Scientist: The target is the pyridoxamine 5'-phosphate oxidase putative domain-containing protein from Aeromicrobium.

Target sequence: MNRTDLVAELAKKSGLVWISYAGHTRAVWHEWIDGAVCVVAGGTEQPLPDIERHDTVILSLRSKSTRALVAEVKARVEVVTPDSEHWDAVTLALKAGRLNLADGDHAIERWATESVVVRLVPTDEISLPDQITTSIRHTSPHLTR

Starting binder sequence: GYNETIVSTNDLDEVFDILFAQPGIYFTVDKRSSDRALVRVYSDKESTRRHTIDLIERFVAEN

Co-folded model of the target and the binder:
Amino acid sequence: MNRTDLVAELAKKSGLVWISYAGHTRAVWHEWIDGAVCVVAGGTEQPLPDIERHDTVILSLRSKSTRALVAEVKARVEVVTPDSEHWDAVTLALKAGRLNLADGDHAIERWATESVVVRLVPTDEISLPDQITTSIRHTSPHLTR
Amino acid sequence: GYNETIVSTNDLDEVFDILFAQPGIYFTVDKRSSDRALVRVYSDKESTRRHTIDLIERFVAEN
């Protein structure tokens, strides 16, 4: 599996991702849609202050099964406005993942006016943390059965 | 207002499940170290914030 496919698999399998920008790192719920980590932030949704002012962020991705950090990837920040071709698919997926919304369709209207919806599109700048790399070199044969 | 607690990053999937089950809140989860995260729960109702933190801390204590 190449590194790009690994990023997609990790982002698809986990409902949370770490986002690093502006000197802090925050875990957020997200959806993987059309090749991007998609989040809604601000208003009554999880805060990501000034995310729309950043060209790129760092995504940190964990294996759900091992809970270990597996990869970091630089991602482009694309703001998704109501007139974007991505709006419908992204907001419907985000709504489906957030089951405690009092009124699902009104949530999307509220997001359009009060929140920021972004696609965080992975680039090919993918790194494996030293801890994971060291562990791989350290244990040449895992107990493979 | 908010209430807060620190949890192991290994517990975050279950902590998010607890947080998503709670109506009338929003929350932040900020990395504090390689294995610790700060959870903040926001609501206008202190009882809601306290209850949510108690659920998280009970899960952590039982784990």

Colleague: All structures and outcomes here are computed predictions, with no experimental test behind them.

Scientist: With the starting binder as the template, what do the substitutions D11I and A21L do?

Colleague: Computed binding goes down sharply. In the binder's first helix, D11 only grazes target R67, and A21 grazes target N100. With both replaced by larger hydrophobic residues, the binder cannot be placed reliably, so there are no new contacts to explain the loss.

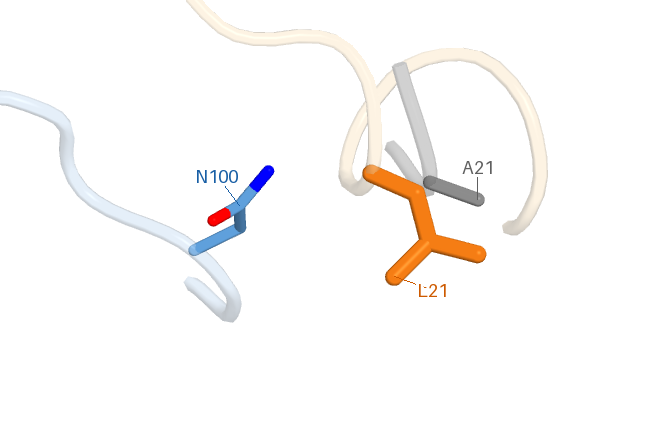
Binder A21L near target N100, with the old side chain gray, the new one orange and the target's residues blue. Only one of the repeated predictions is pictured each time, with dashes for its possible hydrogen bonds; some don't hold up in repeat predictions, and the text doesn't count them.

Scientist: What about D11H with V29Y?

Colleague: That pair is expected to hurt. Binder V29, in the second strand, rests against target A27, and their backbones hydrogen-bond. The variant sits differently, with Y29 against target P141 and H11 against target R67. Losing the strand pairing may be the cost.

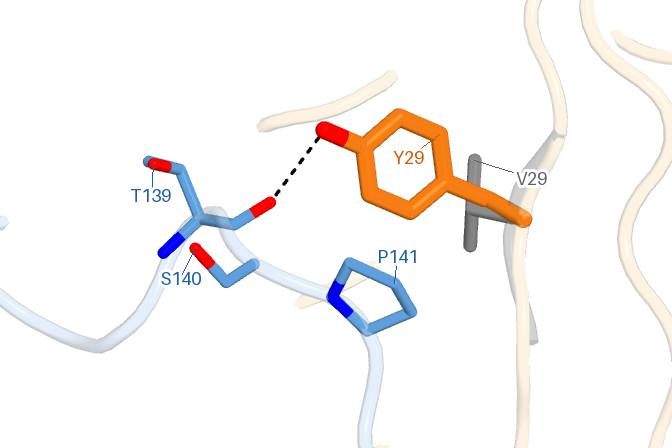
Binder V29Y with target T139, S140 and P141, the template overlaid on the variant's pose.

Scientist: And D11Q with T28Y?

Colleague: They are predicted to weaken binding greatly. Binder T28 fits against target R26 and P47, while D11 is peripheral. Tyrosine may be too bulky there, but the variant has no dependable pose to show it.

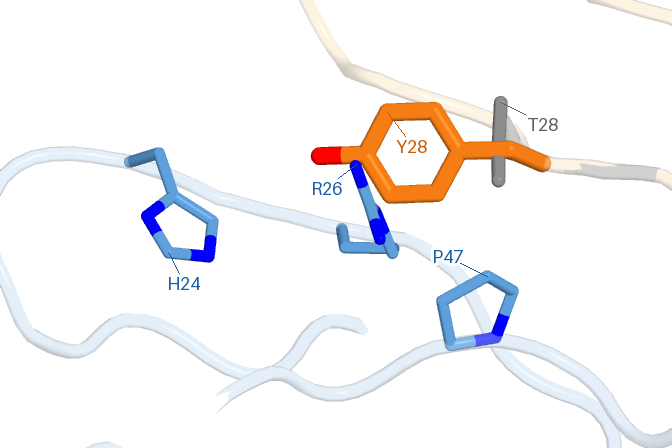
Binder T28Y with target H24, R26 and P47, the variant overlaid on the template's pose.

Scientist: How do D11L and F20A fare?

Colleague: This step is computed to be very unfavorable. The ring of binder F20 lies against target W29 and R98, whereas alanine merely brushes target R137. Binder L11 and E14 now lean on target R67, but the pose shifts and binder D13 loses its salt bridge to that arginine. Binder F16 and Y26 also leave target V28 and P47, respectively. Removing the ring probably removes an anchor.

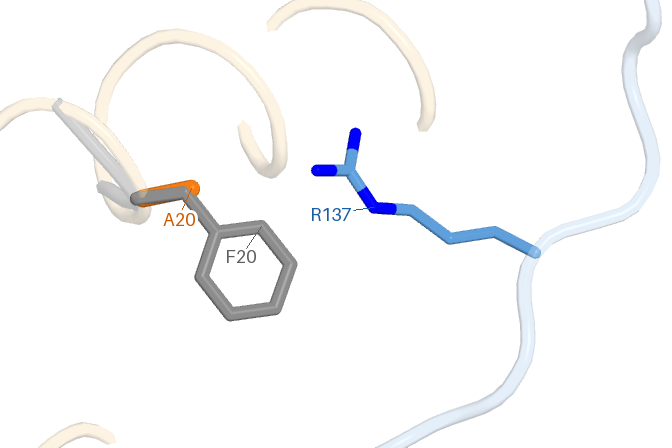
Binder F20A with target R137, the template overlaid on the variant's pose.

Scientist: What does V29E do?

Colleague: Computed binding stays about level, and the template is kept. The binder adopts another pose, trading its backbone pairing with target A27 for a faint contact between E29 and target H138. The contacts don't explain why this costs so little.

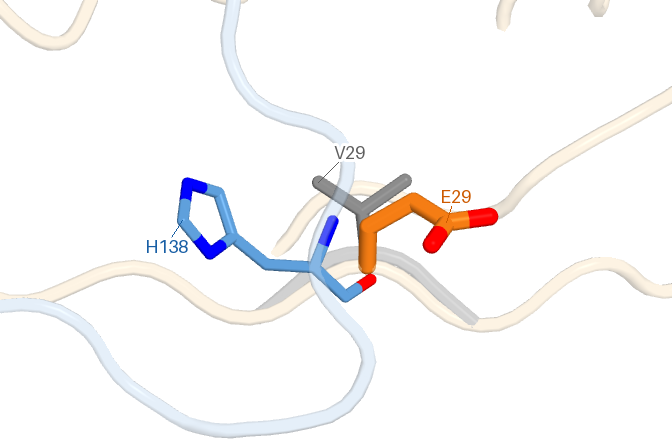
Binder V29E with target H138, the template overlaid on the variant's pose.

Scientist: And A21L alone?

Colleague: It is expected to hurt badly. Binder A21 hardly reaches target N100, yet leucine leaves no reliable placement. The position may have room only for a small side chain, and this substitution could account for the first step's result.

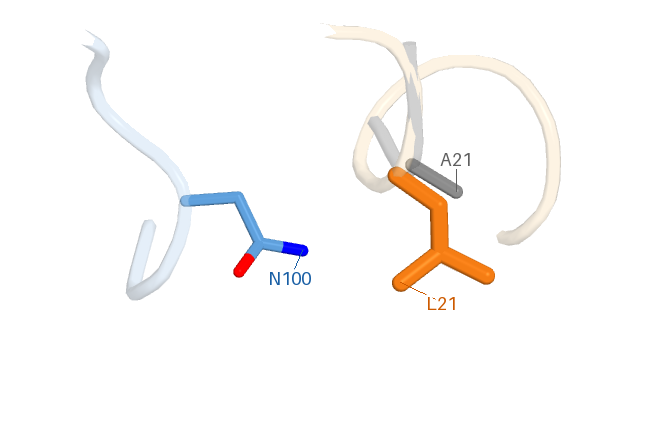
Binder A21L beside target N100.

Scientist: Suppose A21L comes with D30A?

Colleague: Computed binding goes down relative to the template. Alanine removes the salt bridge from binder D30 to target R26, and in a rearranged complex binder L21 meets target T25. Leucine finds a surface, but apparently at the expense of the original fit.

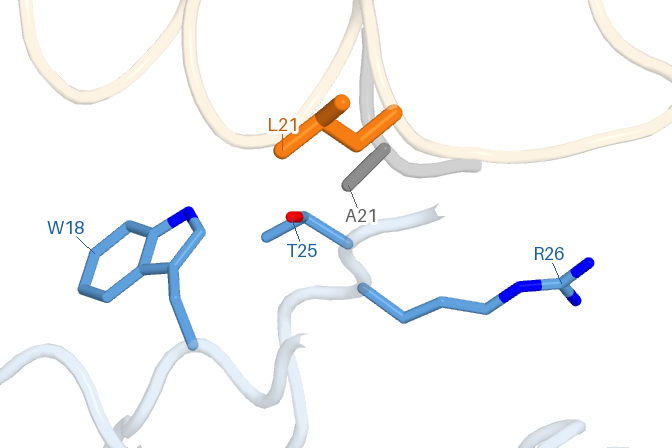
Binder A21L with target W18, T25 and R26, the template overlaid on the variant's pose.

Scientist: What happens with F16V and K31F?

Colleague: They are predicted to weaken binding severely. Binder F16 spans target L16, A27, V28 and W29, while binder K31 lies along target W18 and T25, pairing backbones with the latter. The variant's placement is uncertain. Valine may underfill one site, or phenylalanine may crowd the other.

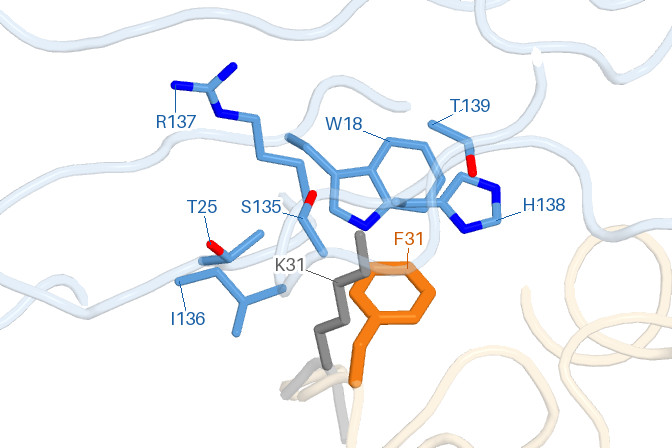
Binder K31F with target W18, T25 and S135 through T139.

Scientist: How about K31V?

Colleague: Computed binding goes up, making this the new template. Binder V31 keeps the packing against target W18 and T25 and the backbone bond to T25, and adds target A27. Binder Y26 and D30 also gain packing against target T44 and R26, respectively. Valine favors strands, and its compact, nonpolar shape probably suits this patch better than a flexible, charged lysine.

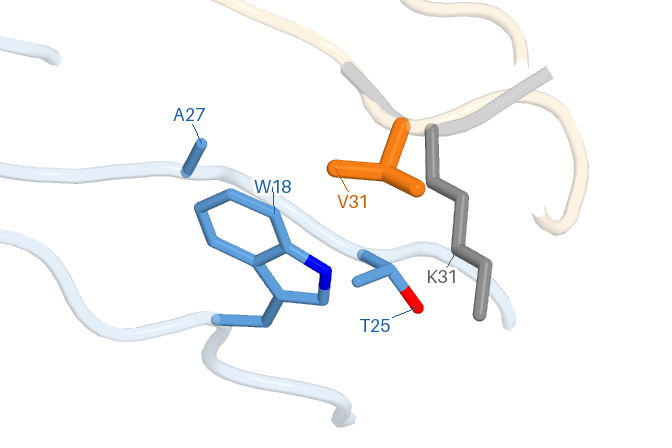
Binder K31V with target W18, T25 and A27.

Scientist: On that template, what do N10Y and F27Y do?

Colleague: They are expected to help, and both carry forward. Binder Y10 retains asparagine's backbone hydrogen bond and packing with target R67 and extends to target A68. Binder Y27, like the phenylalanine, only skims target Q46 and P47, now also brushing target W29. The broader contact at position 10 is a plausible cause, though neither substitution is tried alone.

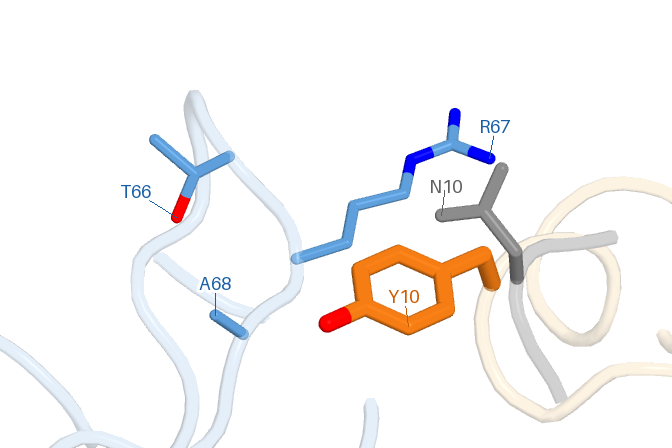
Binder N10Y with target T66, R67 and A68.

Scientist: What about Y26I with V31K?

Colleague: The combination is computed to be strongly unfavorable. The binder repositions, with residue 26 moving from target P47 to target L143. The restored binder K31 makes no lasting contact, whereas valine holds target W18, T25 and A27. That fits the earlier preference for valine, without separating the two effects.

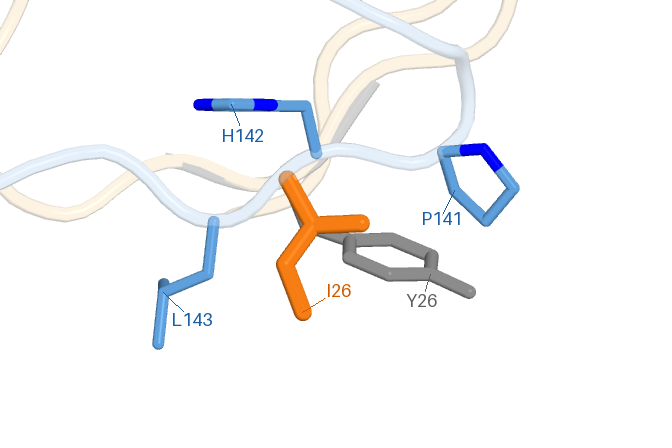
Binder Y26I with target P141, H142 and L143, the template overlaid on the variant's pose.

Scientist: And F20K with A21S?

Colleague: Computed binding goes far down. In this template, binder F20 sits against target W29 and L99 and makes a backbone hydrogen bond to target N100, which binder A21 grazes. No trustworthy pose emerges for the variant. As with F20A, losing the aromatic ring is a likely contributor.

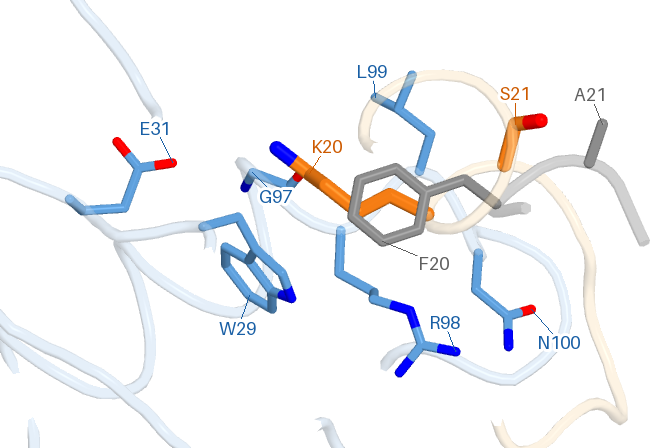
Binder F20K and A21S with target W29, E31 and G97 through N100.

Scientist: What comes of D13E with Y26I?

Colleague: This step is predicted to strengthen binding, and both substitutions join the template. Binder E13 keeps aspartate's salt bridges to target R62 and R67, and its extra methylene may be what lets it reach target L16. Binder I26 touches target T44 as well as P47. Target Q46 gains packing from binder Y27 and a backbone hydrogen bond from binder V29, although binder F20 lets go of target L99 and N100. Credit belongs to the pair, but isoleucine evidently can fit here.

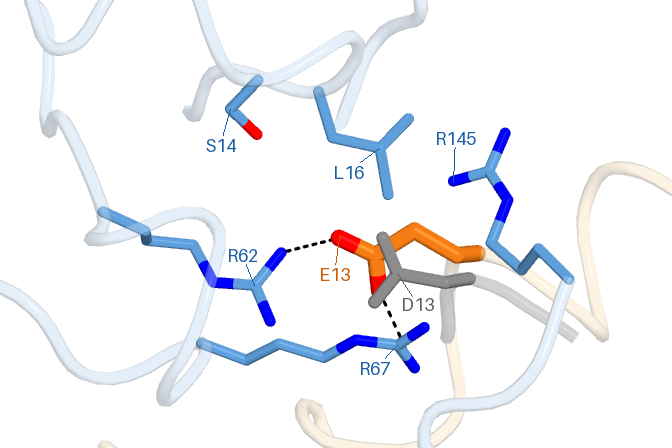
Binder D13E with target S14, L16, R62, R67 and R145.

Scientist: How do E14K and Y27F compare with that?

Colleague: They are expected to hurt a great deal. Binder E14 forms a salt bridge with target R67, and binder Y27 rests on target Q46. The variant cannot be positioned with confidence. Lysine plausibly repels the arginine, though the missing tyrosine hydroxyl may also matter.

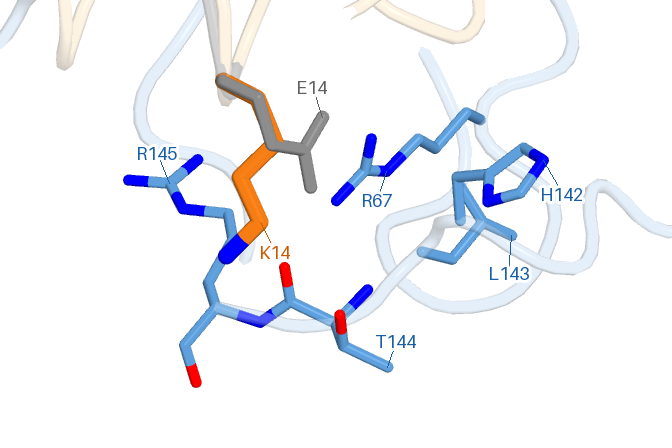
Binder E14K with target R67 and H142 through R145, the variant overlaid on the template's pose.

Scientist: What about E14D and T28Y?

Colleague: Computed binding goes down steeply. In a changed pose, binder D14 bridges to target R62 as well as R67, but binder Y28 loses threonine's packing against target R26 and P47 and finds no stable partner. Both steps containing T28Y fare poorly, suggesting that bulk there disrupts the strand's fit.

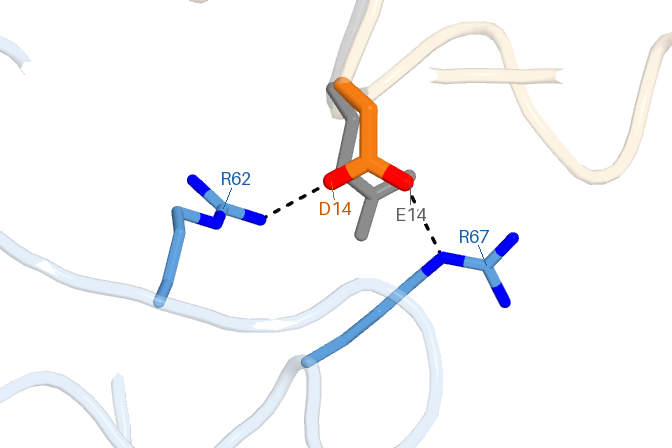
Binder E14D with target R62 and R67, the template overlaid on the variant's pose.

Scientist: And E14I with N63D?

Colleague: That is computed to be highly unfavorable, so the template stands. Binder I14 cannot form the salt bridge to target R67 and settles against target W18 and R62 in another orientation. The binder's terminal residue 63 stays marginal, grazing target K64 instead of H142, so the lost charge at 14 seems the likelier cause.

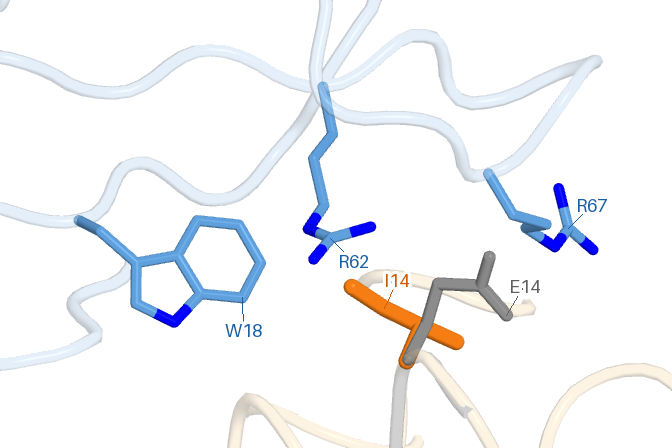
Binder E14I with target W18, R62 and R67, the template overlaid on the variant's pose.

Scientist: Which design ranks highest overall?

Colleague: The one carrying N10Y, D13E, Y26I, F27Y and K31V. Its predicted binding is far stronger than the starting binder's, and its interface is confidently modelled.

Final sequence: GYNETIVSTYDLEEVFDILFAQPGIIYTVDVRSSDRALVRVYSDKESTRRHTIDLIERFVAEN

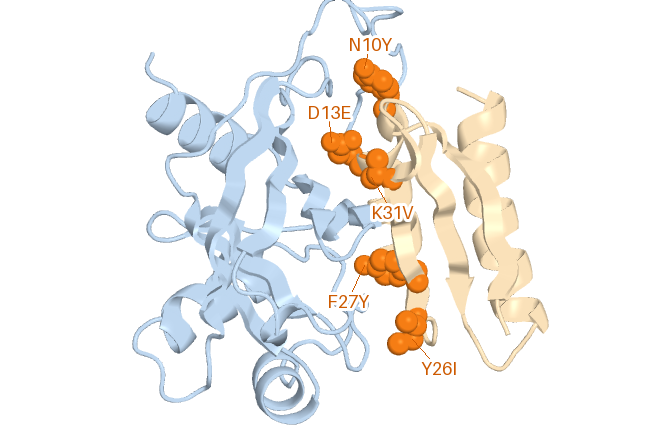
The whole final complex, with the target pale blue, the binder pale orange and side chains that differ from the start as orange spheres.

Scientist: What does this target want from a binder?

Colleague: The predictions favor a helix and a strand working together. On the binder's helix, they favor glutamates at 13 and 14 facing target R67, with 13 also reaching target R62, and tyrosine at 10 against target R67 and A68. Binder T9 and L12 cover target W18. Aromatic binder F16 meets target L16 and A27, and F20 meets target W29 and R98.

On the binder's strand, they favor valines at 29 and 31, pairing backbones with target A27 and T25. Alongside, binder I26 covers target T44 and P47, Y27 meets target Q46, and compact T28 and acidic D30 engage target R26.

They disfavor leucine at binder position 21 and prefer valine to lysine at 31, both shown by single substitutions. Less certainly, since the evidence comes from pairs, they argue against removing the binder's rings at 16 or 20, putting tyrosine at 28 or 29, or giving up the negative charge at 14.